Mutating a nanobody against an actinomycete carrier domain

The target is a carrier domain-containing protein from Actinomycetes.

Target sequence: MDATTANDLSSKVLATVITAVQRVYSGEVDENLDLIAAGFDSLSSMELTTILEQELGVDCTLADIFDTTSLVELADLLVQRINEAGNR

Starting nanobody, numbered sequentially along the chain: QVQLQESGGGSVQPGGSLTLSCAASGYGQRILVMGWFRQAPGKENEGVAAIDWVINKPTYADSVKGRFTISRDNAKDTVYLRMNSLKPEDTAIYYCASIREDYGTGEQHKYWGQGTQVTVSS

Here is the predicted structure of the unmutated complex.
């Protein structure tokens, strides 16, 4: 995967994460949002992980929500999973 | 194989009550969260209520607070949704969902039931 293609995926995944968070969270959303500090609970986390799995086609777990401190970090984790799922 | 079995759906008049239940089965995992989602015709799937299984803490969507109560029977791995003061807007297919963790690996898995219809009409 060349650098241009990798940047496109990262940007697309980050945009998808931001949009998904906006669907379940009423506050301001930017790439630095810490979901746990923002007050995500069991219901919001289940909602968000479900949206992300549907949109991106890879697993997203509660641990992913709880262990990341920004949407950039969450997006990078999901990019890595998309790349691993790509099987070559 | 883990399965979720929902029951308790049906038809009621506005102001009526129903209780949904969902029993989880399977071995080698612990339940982390169970909850209920719903999908009305032409609408997106939305979360209704969830309960953190470890600390027994319920959470609700704003649209159902004060009317719905989620609870669990830990011995039976069963979650309940008591729905009171039902409105036509509550009409939907209700899906049970569970997040579970493998004892050995710690991997997390999400499971969905097949859904149960709730209809509220005058």
């Amino acid at each position: 995967m060349d650098a241009t293609t990798a940047n496109d995926l990262s940007s697309k995944v980050l945009a998808t994460v931001i949009t998904a968070v906006q669907r379940v969270y009423s506050g301001e959303v930017d790439e630095n949002l810490d979901l746990i500090a923002a007050g995500f609970d069991s219901l919001s986390s289940m909602e968000l992980t479900t949206i992300l799995e549907q949109e991106l086609g890879v697993d997203c777990t509660l641990a992913d929500i709880f262990d990341t401190t920004s949407l950039v970090e969450l997006a990078d984790l999901l990019v890595q999973r998309i790349n691993e799922a790509g099987n070559r | 194989q883990v399965q979720l079995q929902e029951s308790g759906g049906g038809s009621v008049q506005p102001g009526g009550s129903l209780t949904l239940s969902c029993a989880a089965s399977g071995y080698g995992q612990r339940i982390l969260v169970m909850g209920w989602f719903r999908q009305a015709p032409g609408k997106e799937n939305e979360g209704v209520a969830a309960i953190d299984w470890v600390i027994n803490k319920p959470t609700y969507a704003d649209s159902v607070k004060g009317r719905f109560t989620i609870s669990r029977d830990n011995a039976k791995d069963t979650v309940y949704l008591r729905m009171n003061s039902l409105k036509p807007e509550d009409t939907a297919i209700y899906y049970c969902a569970s997040i579970r963790e493998d004892y050995g690996t710690g991997e997390q898995h999400k499971y969905w039931g097949q859904g149960t219809q709730v209809t509220v009409s005058s």

All structures and outcomes here are computed predictions, and none has been measured.

Round 1 puts valine in place of the nanobody's Ala50, proline in place of Thr59 and methionine in place of Lys110. In silico, affinity declines relative to the starting design, which remains the template. No reliable pose emerges, but methionine cannot reproduce the lysine's salt bridge to target Glu53 or its hydrogen bonds to target Thr49 and Thr50, a plausible part of the cost.

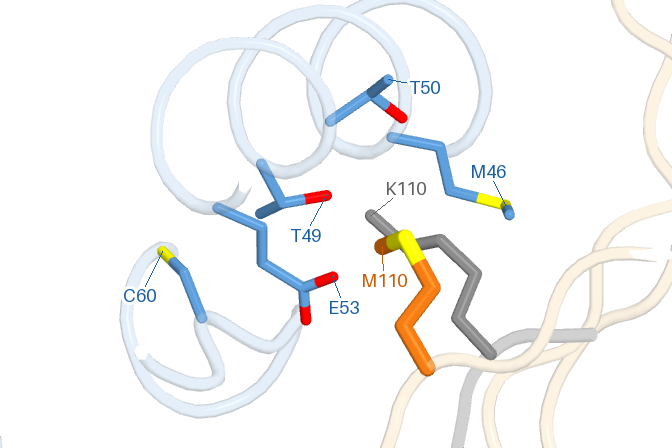
Methionine in place of Lys110 near target Thr49, Thr50 and Glu53, with the old side chain gray, the new one orange and the target's residues blue. Throughout, dashed lines are the polar contacts of just the one model drawn; the description keeps to bonds found in a majority of the models.

Round 2 tries phenylalanine in place of Thr59 and valine in place of Ile99. Under these mutations, predicted affinity goes up, and both enter the template. Thr59 lay against target Asp41 and Leu43; the ring covers Asp41 and Ser42, perhaps burying more surface. Val99 keeps isoleucine's contacts with target Met46 and Leu62. The nanobody's Asp52 also gains a hydrogen bond to target Ser42, which Ala50 stops touching.

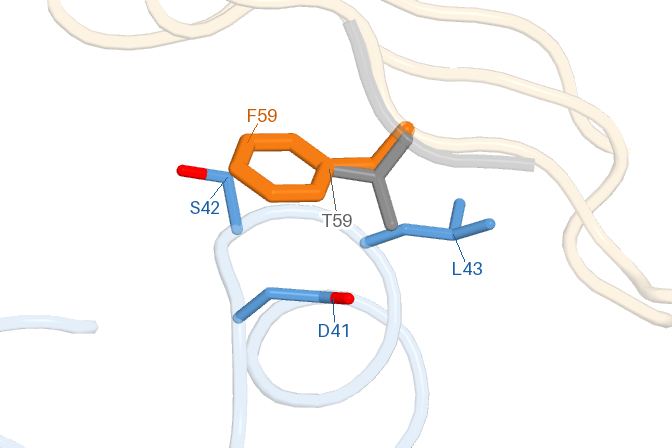
Phenylalanine in place of Thr59, with target Asp41, Ser42 and Leu43.

Round 3 brings phenylalanine in place of Val33 and leucine in place of Val99. The takeaway is that predicted binding deteriorates sharply, with no dependable pose. Both valines touched target Met46 and Leu62, so enlarging them together may crowd that shared hydrophobic patch.

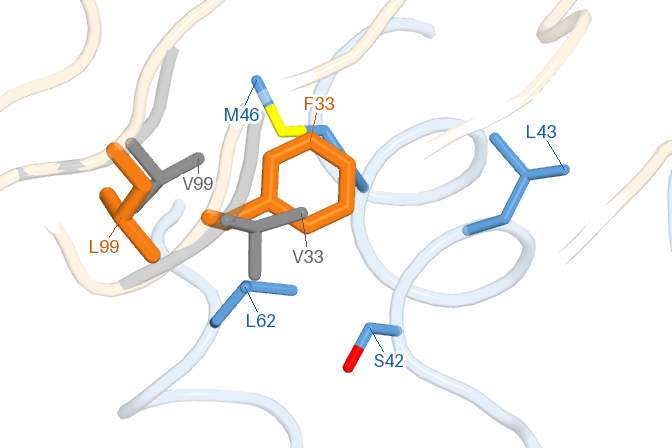
Phenylalanine in place of Val33 and leucine in place of Val99, with target Ser42, Leu43, Met46 and Leu62.

Round 4 has methionine in place of Ala50 and asparagine in place of Gln108. As a result, computed affinity decreases steeply. Met50 adds target Met46 to alanine's contact with Leu43. Gln108, however, rested on target Thr61 and hydrogen-bonded to the backbone of Leu62 and Ala63, and asparagine, one methylene shorter, only grazes them. Lost reach is the likelier culprit.

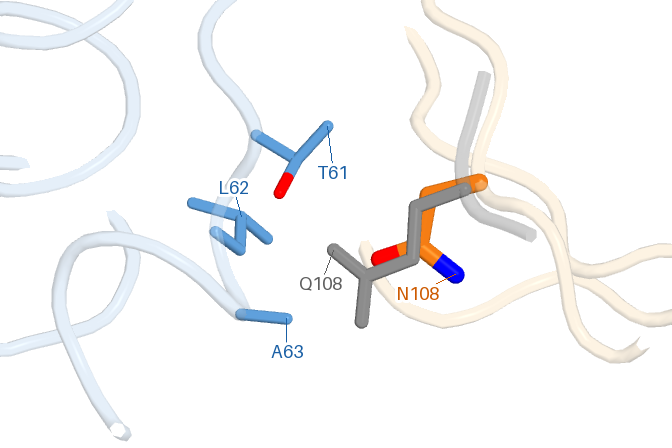
Asparagine in place of Gln108, with target Thr61, Leu62 and Ala63.

Round 5 uses glycine in place of Phe59 and threonine in place of Val99. The variant's modelled affinity falls below the template's. Glycine gives up the ring's packing on target Asp41 and Ser42, while the more polar Thr99 keeps target Leu62 but loses Met46. Asp52's hydrogen bond goes too, so the interface looks thinner all round.

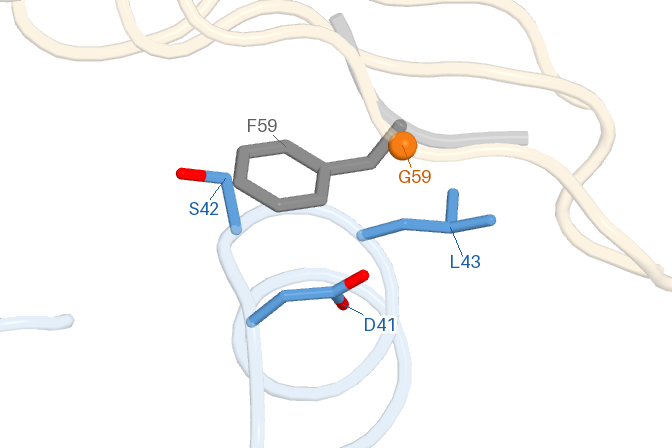
Glycine in place of Phe59, with target Asp41, Ser42 and Leu43.

Round 6 combines asparagine in place of Asp52, tyrosine in place of Phe59 and serine in place of Ala97. Under this set, predicted affinity goes far down. Asn52 loses the hydrogen bond to target Ser42, but Tyr59 packs as phenylalanine did, and position 97 only brushes target Met46 either way. The contacts hardly explain so large a drop.

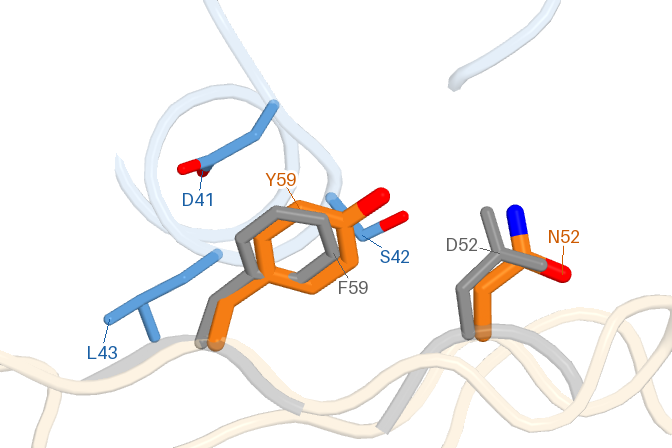
Tyrosine in place of Phe59 and asparagine in place of Asp52, with target Asp41, Ser42 and Leu43.

Round 7 places aspartate in place of Val54 and glutamate in place of Gln108. Here predicted binding improves, and both mutations are carried forward. Glu108 keeps the hydrogen bonds to the backbone of target Leu62 and Ala63 and extends its packing from Thr61 to Leu62. A carboxylate is a good acceptor for backbone NH groups, which may explain the gain. Position 54 makes no lasting contact before or after, and Asp52's bond to target Ser42 lapses.

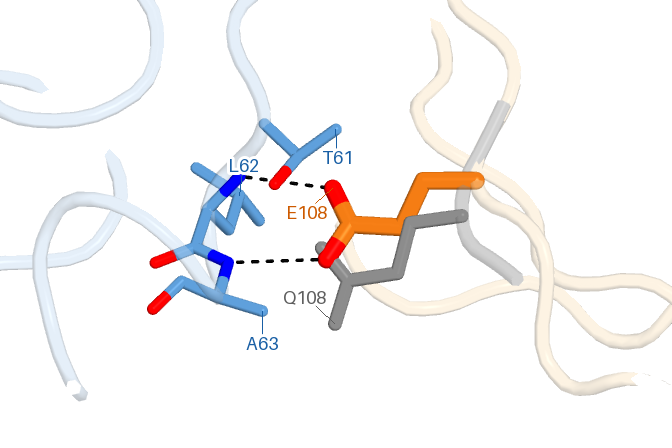
Glutamate in place of Gln108, with target Thr61, Leu62 and Ala63.

Round 8 tests asparagine in place of Phe59 and tryptophan in place of Glu108. As a result, expected affinity decreases greatly. Trp108 lies on target Leu62, Ala63 and Phe66 but forfeits the backbone hydrogen bonds. Asn59 still touches target Asp41 and now hydrogen-bonds to Ser42, as does Asp52. Apparently these gains cannot replace the ring and the glutamate.

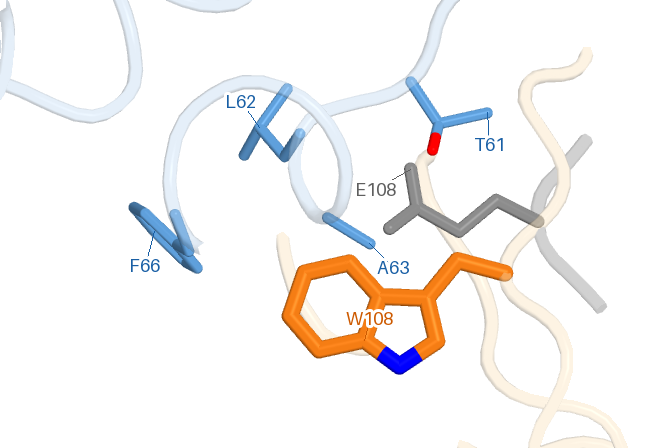
Tryptophan in place of Glu108, with target Thr61, Leu62, Ala63 and Phe66.

Round 9 introduces isoleucine in place of Ala50, glutamate in place of Asp52 and leucine in place of Val99. In silico, affinity declines against the template. Ile50 and Glu52 both pick up target Ser42, the latter with a hydrogen bond, while Val33 loses it. Leu99 holds target Leu62 but leaves Met46, which may outweigh the additions.

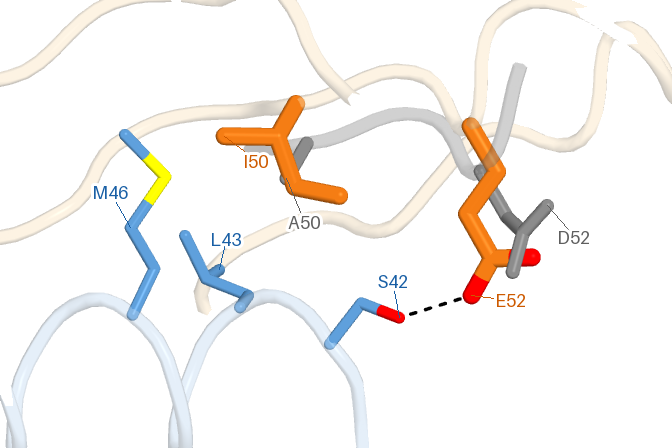
Isoleucine in place of Ala50 and glutamate in place of Asp52, with target Ser42, Leu43 and Met46.

Round 10 pairs alanine in place of Asp52 with aspartate in place of Glu108. Under this pair, computed affinity drops a long way. Position 52 scarcely meets target Ser42 in either form. Asp108 keeps the charge but touches only target Thr61, losing the backbone bonds to Leu62 and Ala63. As with asparagine, the side chain seems too short.

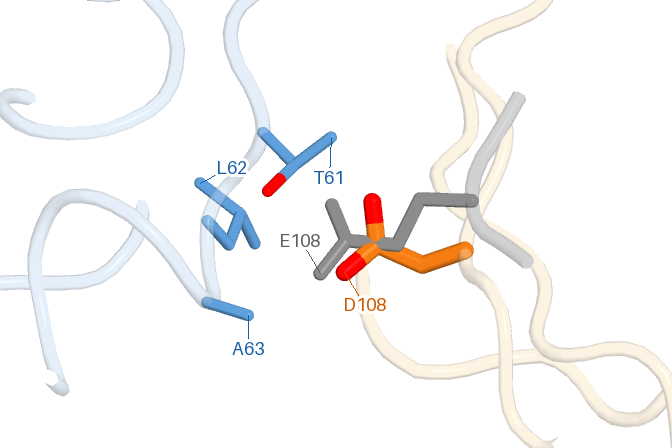
Aspartate in place of Glu108, with target Thr61, Leu62 and Ala63.

Round 11 has serine in place of Ala50, lysine in place of Val99 and valine in place of Glu108. The upshot is much weaker predicted binding, and no trustworthy pose. Lysine would bring a charge to target Met46 and Leu62, and valine's side chain cannot hydrogen-bond to the target's backbone; either could be costly.

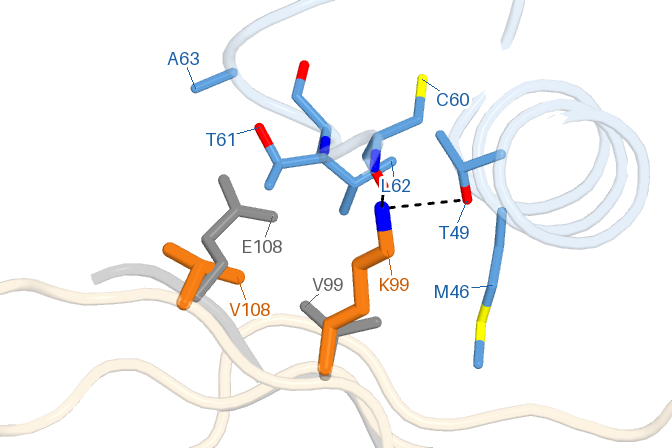
Lysine in place of Val99 and valine in place of Glu108, with target Met46, Thr61, Leu62 and Ala63.

Round 12 tries proline in place of Val33 and leucine in place of Phe59. As a result, modelled affinity decreases sharply, and the pose is uncertain. Proline might distort the backbone where Val33 met target Ser42 and Met46, and leucine lacks the flat face that covered target Asp41 and Ser42.

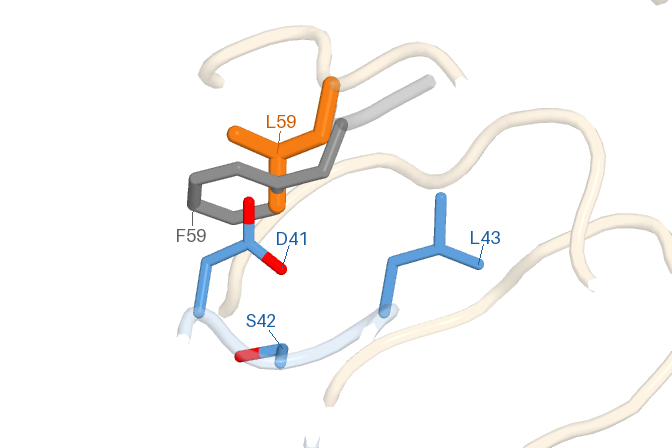
Leucine in place of Phe59, with target Asp41, Ser42 and Leu43.

Round 13 restores two starting residues, threonine in place of Phe59 and glutamine in place of Glu108. The variant's computed affinity is lower than the template's. Thr59 returns to target Asp41 and Leu43, and Gln108 keeps the backbone bonds but packs against target Ala63 instead of Leu62. This suggests that the ring, the carboxylate or both are contributing.

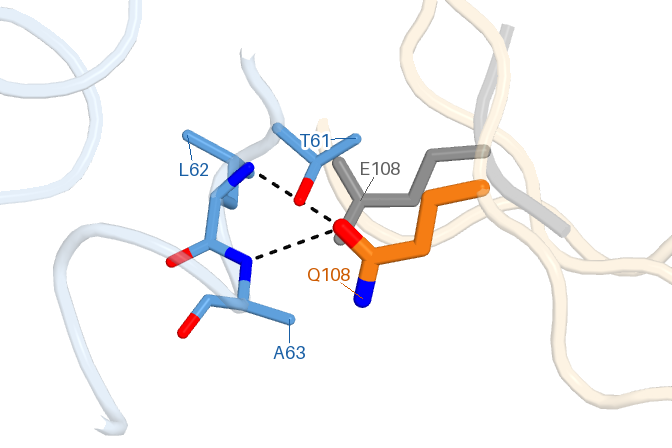
Glutamine in place of Glu108, with target Thr61, Leu62 and Ala63.

Round 14 puts tryptophan in place of Val33 and threonine in place of Asp52. With these mutations, predicted affinity goes down. Valine touched target Ser42 and Met46; tryptophan hydrogen-bonds to Ser42 and spreads over Leu43, Met46 and Leu62. Thr52 stays as marginal as the aspartate. The added contacts do not explain the decline.

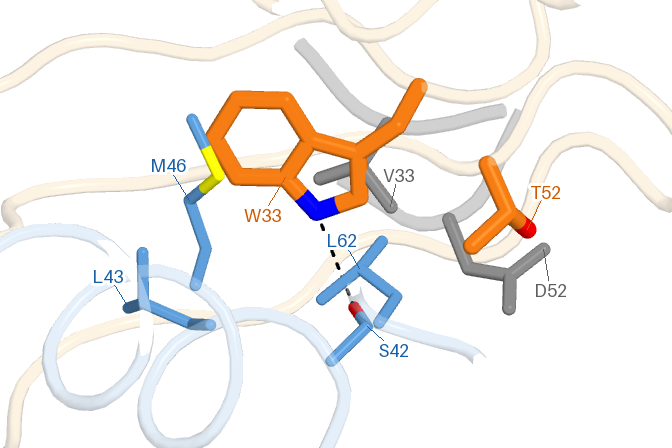
Tryptophan in place of Val33 and threonine in place of Asp52, with target Ser42, Leu43, Met46 and Leu62.

Round 15 brings histidine in place of Ala50, tyrosine in place of Phe59 and arginine in place of Lys110. The takeaway is that predicted binding deteriorates badly, without a credible pose. Lys110 bonded to target Thr49, Glu53 and the Cys60 backbone, an arrangement arginine's broader head may not fit. Histidine's polar ring beside target Leu43 is equally suspect, and tyrosine cannot be cleared.

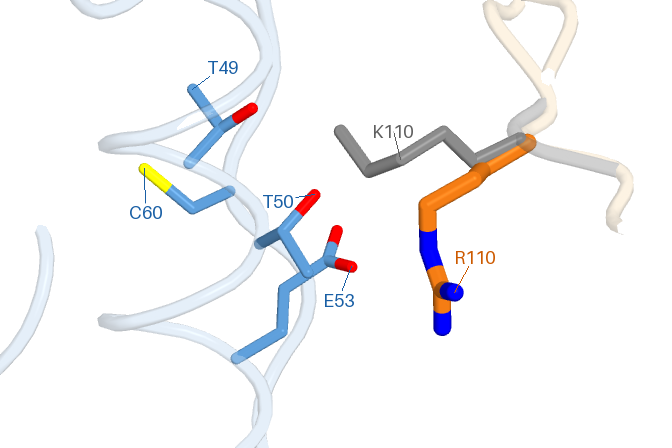
Arginine in place of Lys110, with the variant laid onto the earlier design's pose beside target Thr49, Thr50, Glu53 and Cys60.

Round 16 combines arginine in place of Lys57, threonine in place of Phe59 and glutamine in place of Glu108. As a result, expected affinity decreases. Position 57 stays clear of the target, and the other two shift their contacts as in round 13. Even with Asp52 bonding to target Ser42 again, the arginine does not rescue that pair.

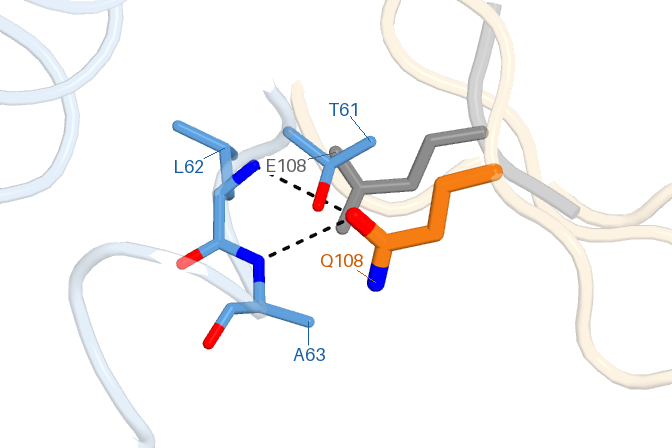
Glutamine in place of Glu108, with target Thr61, Leu62 and Ala63.

Round 17 uses leucine in place of Ala50, phenylalanine in place of Trp53 and lysine in place of Glu107. In silico, affinity improves over the template, and all three are kept. Alanine reached only target Leu43, whereas Leu50 spans Ser42, Leu43 and Met46, taking over from Val33 at Ser42 and Met46. Asp52 regains its hydrogen bond, and Lys110 packs more closely on target Thr49 and Glu53. Position 53 has no steady contact either way. Lys107 just brushes target Asp59, though the charge reversal may suit this acidic protein. Better packing is a plausible cause, but no mutation is isolated.

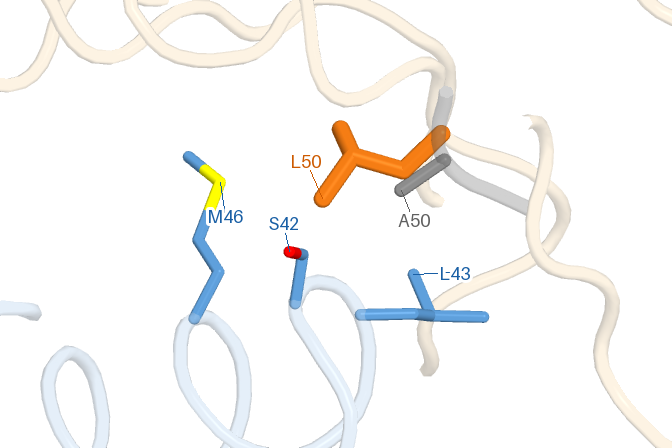
Leucine in place of Ala50, with target Ser42, Leu43 and Met46.

Round 18 tests leucine in place of Asp52 and asparagine in place of Lys107. Under these mutations, predicted affinity goes down steeply. Leu52 swaps a hydrogen bond to target Ser42 for simple packing, and Asn107 loses the faint contact with target Asp59. Leaving a hydroxyl unpartnered and removing a positive charge could both contribute.

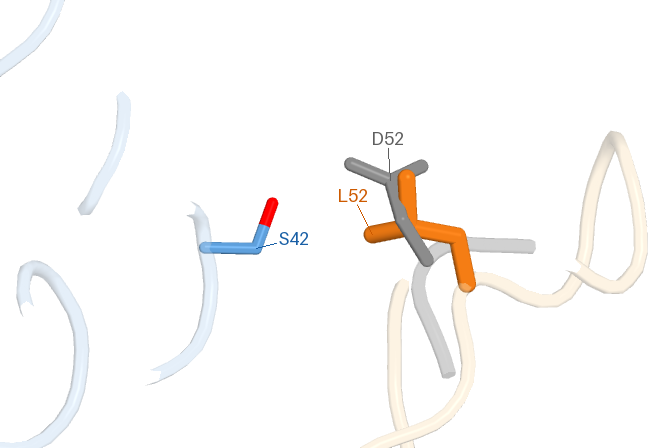
Leucine in place of Asp52, with target Ser42.

Round 19 has asparagine in place of Glu108 and threonine in place of Lys110. Here predicted binding deteriorates greatly, and no convincing pose is found. Both side chains are shortened, probably sacrificing the bonds to the target's Leu62 and Ala63 backbone along with those to Thr49, Glu53 and Cys60.

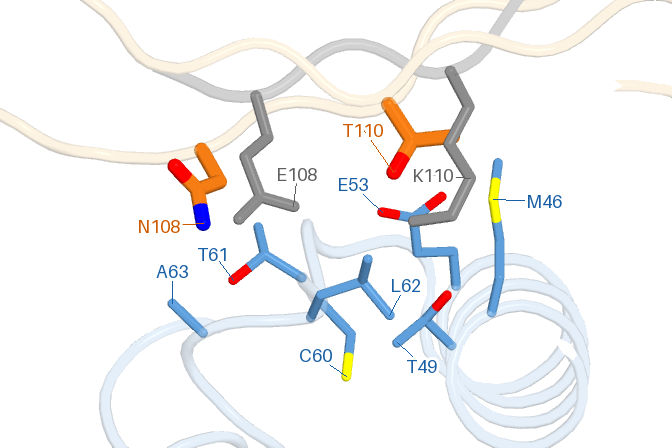
Threonine in place of Lys110 and asparagine in place of Glu108, with target Thr49, Glu53, Cys60, Leu62 and Ala63.

The best design overall is the round 17 template, carrying Leu50, Phe53, Asp54, Phe59, Val99, Lys107 and Glu108. Its interface is modelled with confidence, and it is predicted to bind far better than the starting nanobody.

Its sequence: QVQLQESGGGSVQPGGSLTLSCAASGYGQRILVMGWFRQAPGKENEGVALIDFDINKPFYADSVKGRFTISRDNAKDTVYLRMNSLKPEDTAIYYCASVREDYGTGKEHKYWGQGTQVTVSS

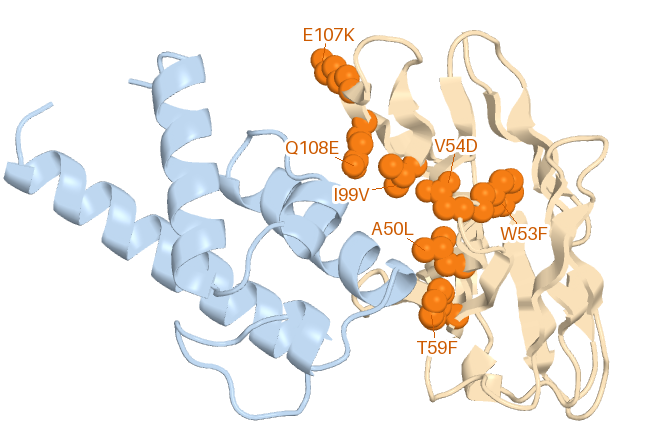
The final complex, with the target pale blue, the nanobody pale orange and the side chains that differ from the start as orange spheres.

The predictions favor a closely fitted hydrophobic center over target Leu43, Met46 and Leu62, supplied by the nanobody's Leu50, Val33 and Val99 together with framework Phe37 and Trp112. Beside it, they favor phenylalanine at 59 over target Asp41 and Ser42, and aspartate at 52 as a partner for Ser42. They also favor two long polar anchors in CDR3: glutamate at 108 reaching the backbone of target Leu62 and Ala63, and lysine at 110 joining target Thr49, Glu53 and the Cys60 backbone. Framework Glu44 pairs with target Arg23 and the Gly47 backbone with target Glu47, although neither is tested.

Since mutations always come in groups, the cautions are inferences. The predictions argue against shortening 108 or making it hydrophobic, replacing Lys110 or Asp52, giving up phenylalanine at 59, placing aromatics or proline at 33, and putting polar residues at 50 or 99. Extra contact alone does not reliably raise predicted affinity; this target appears to reward side chains of the proper shape and reach.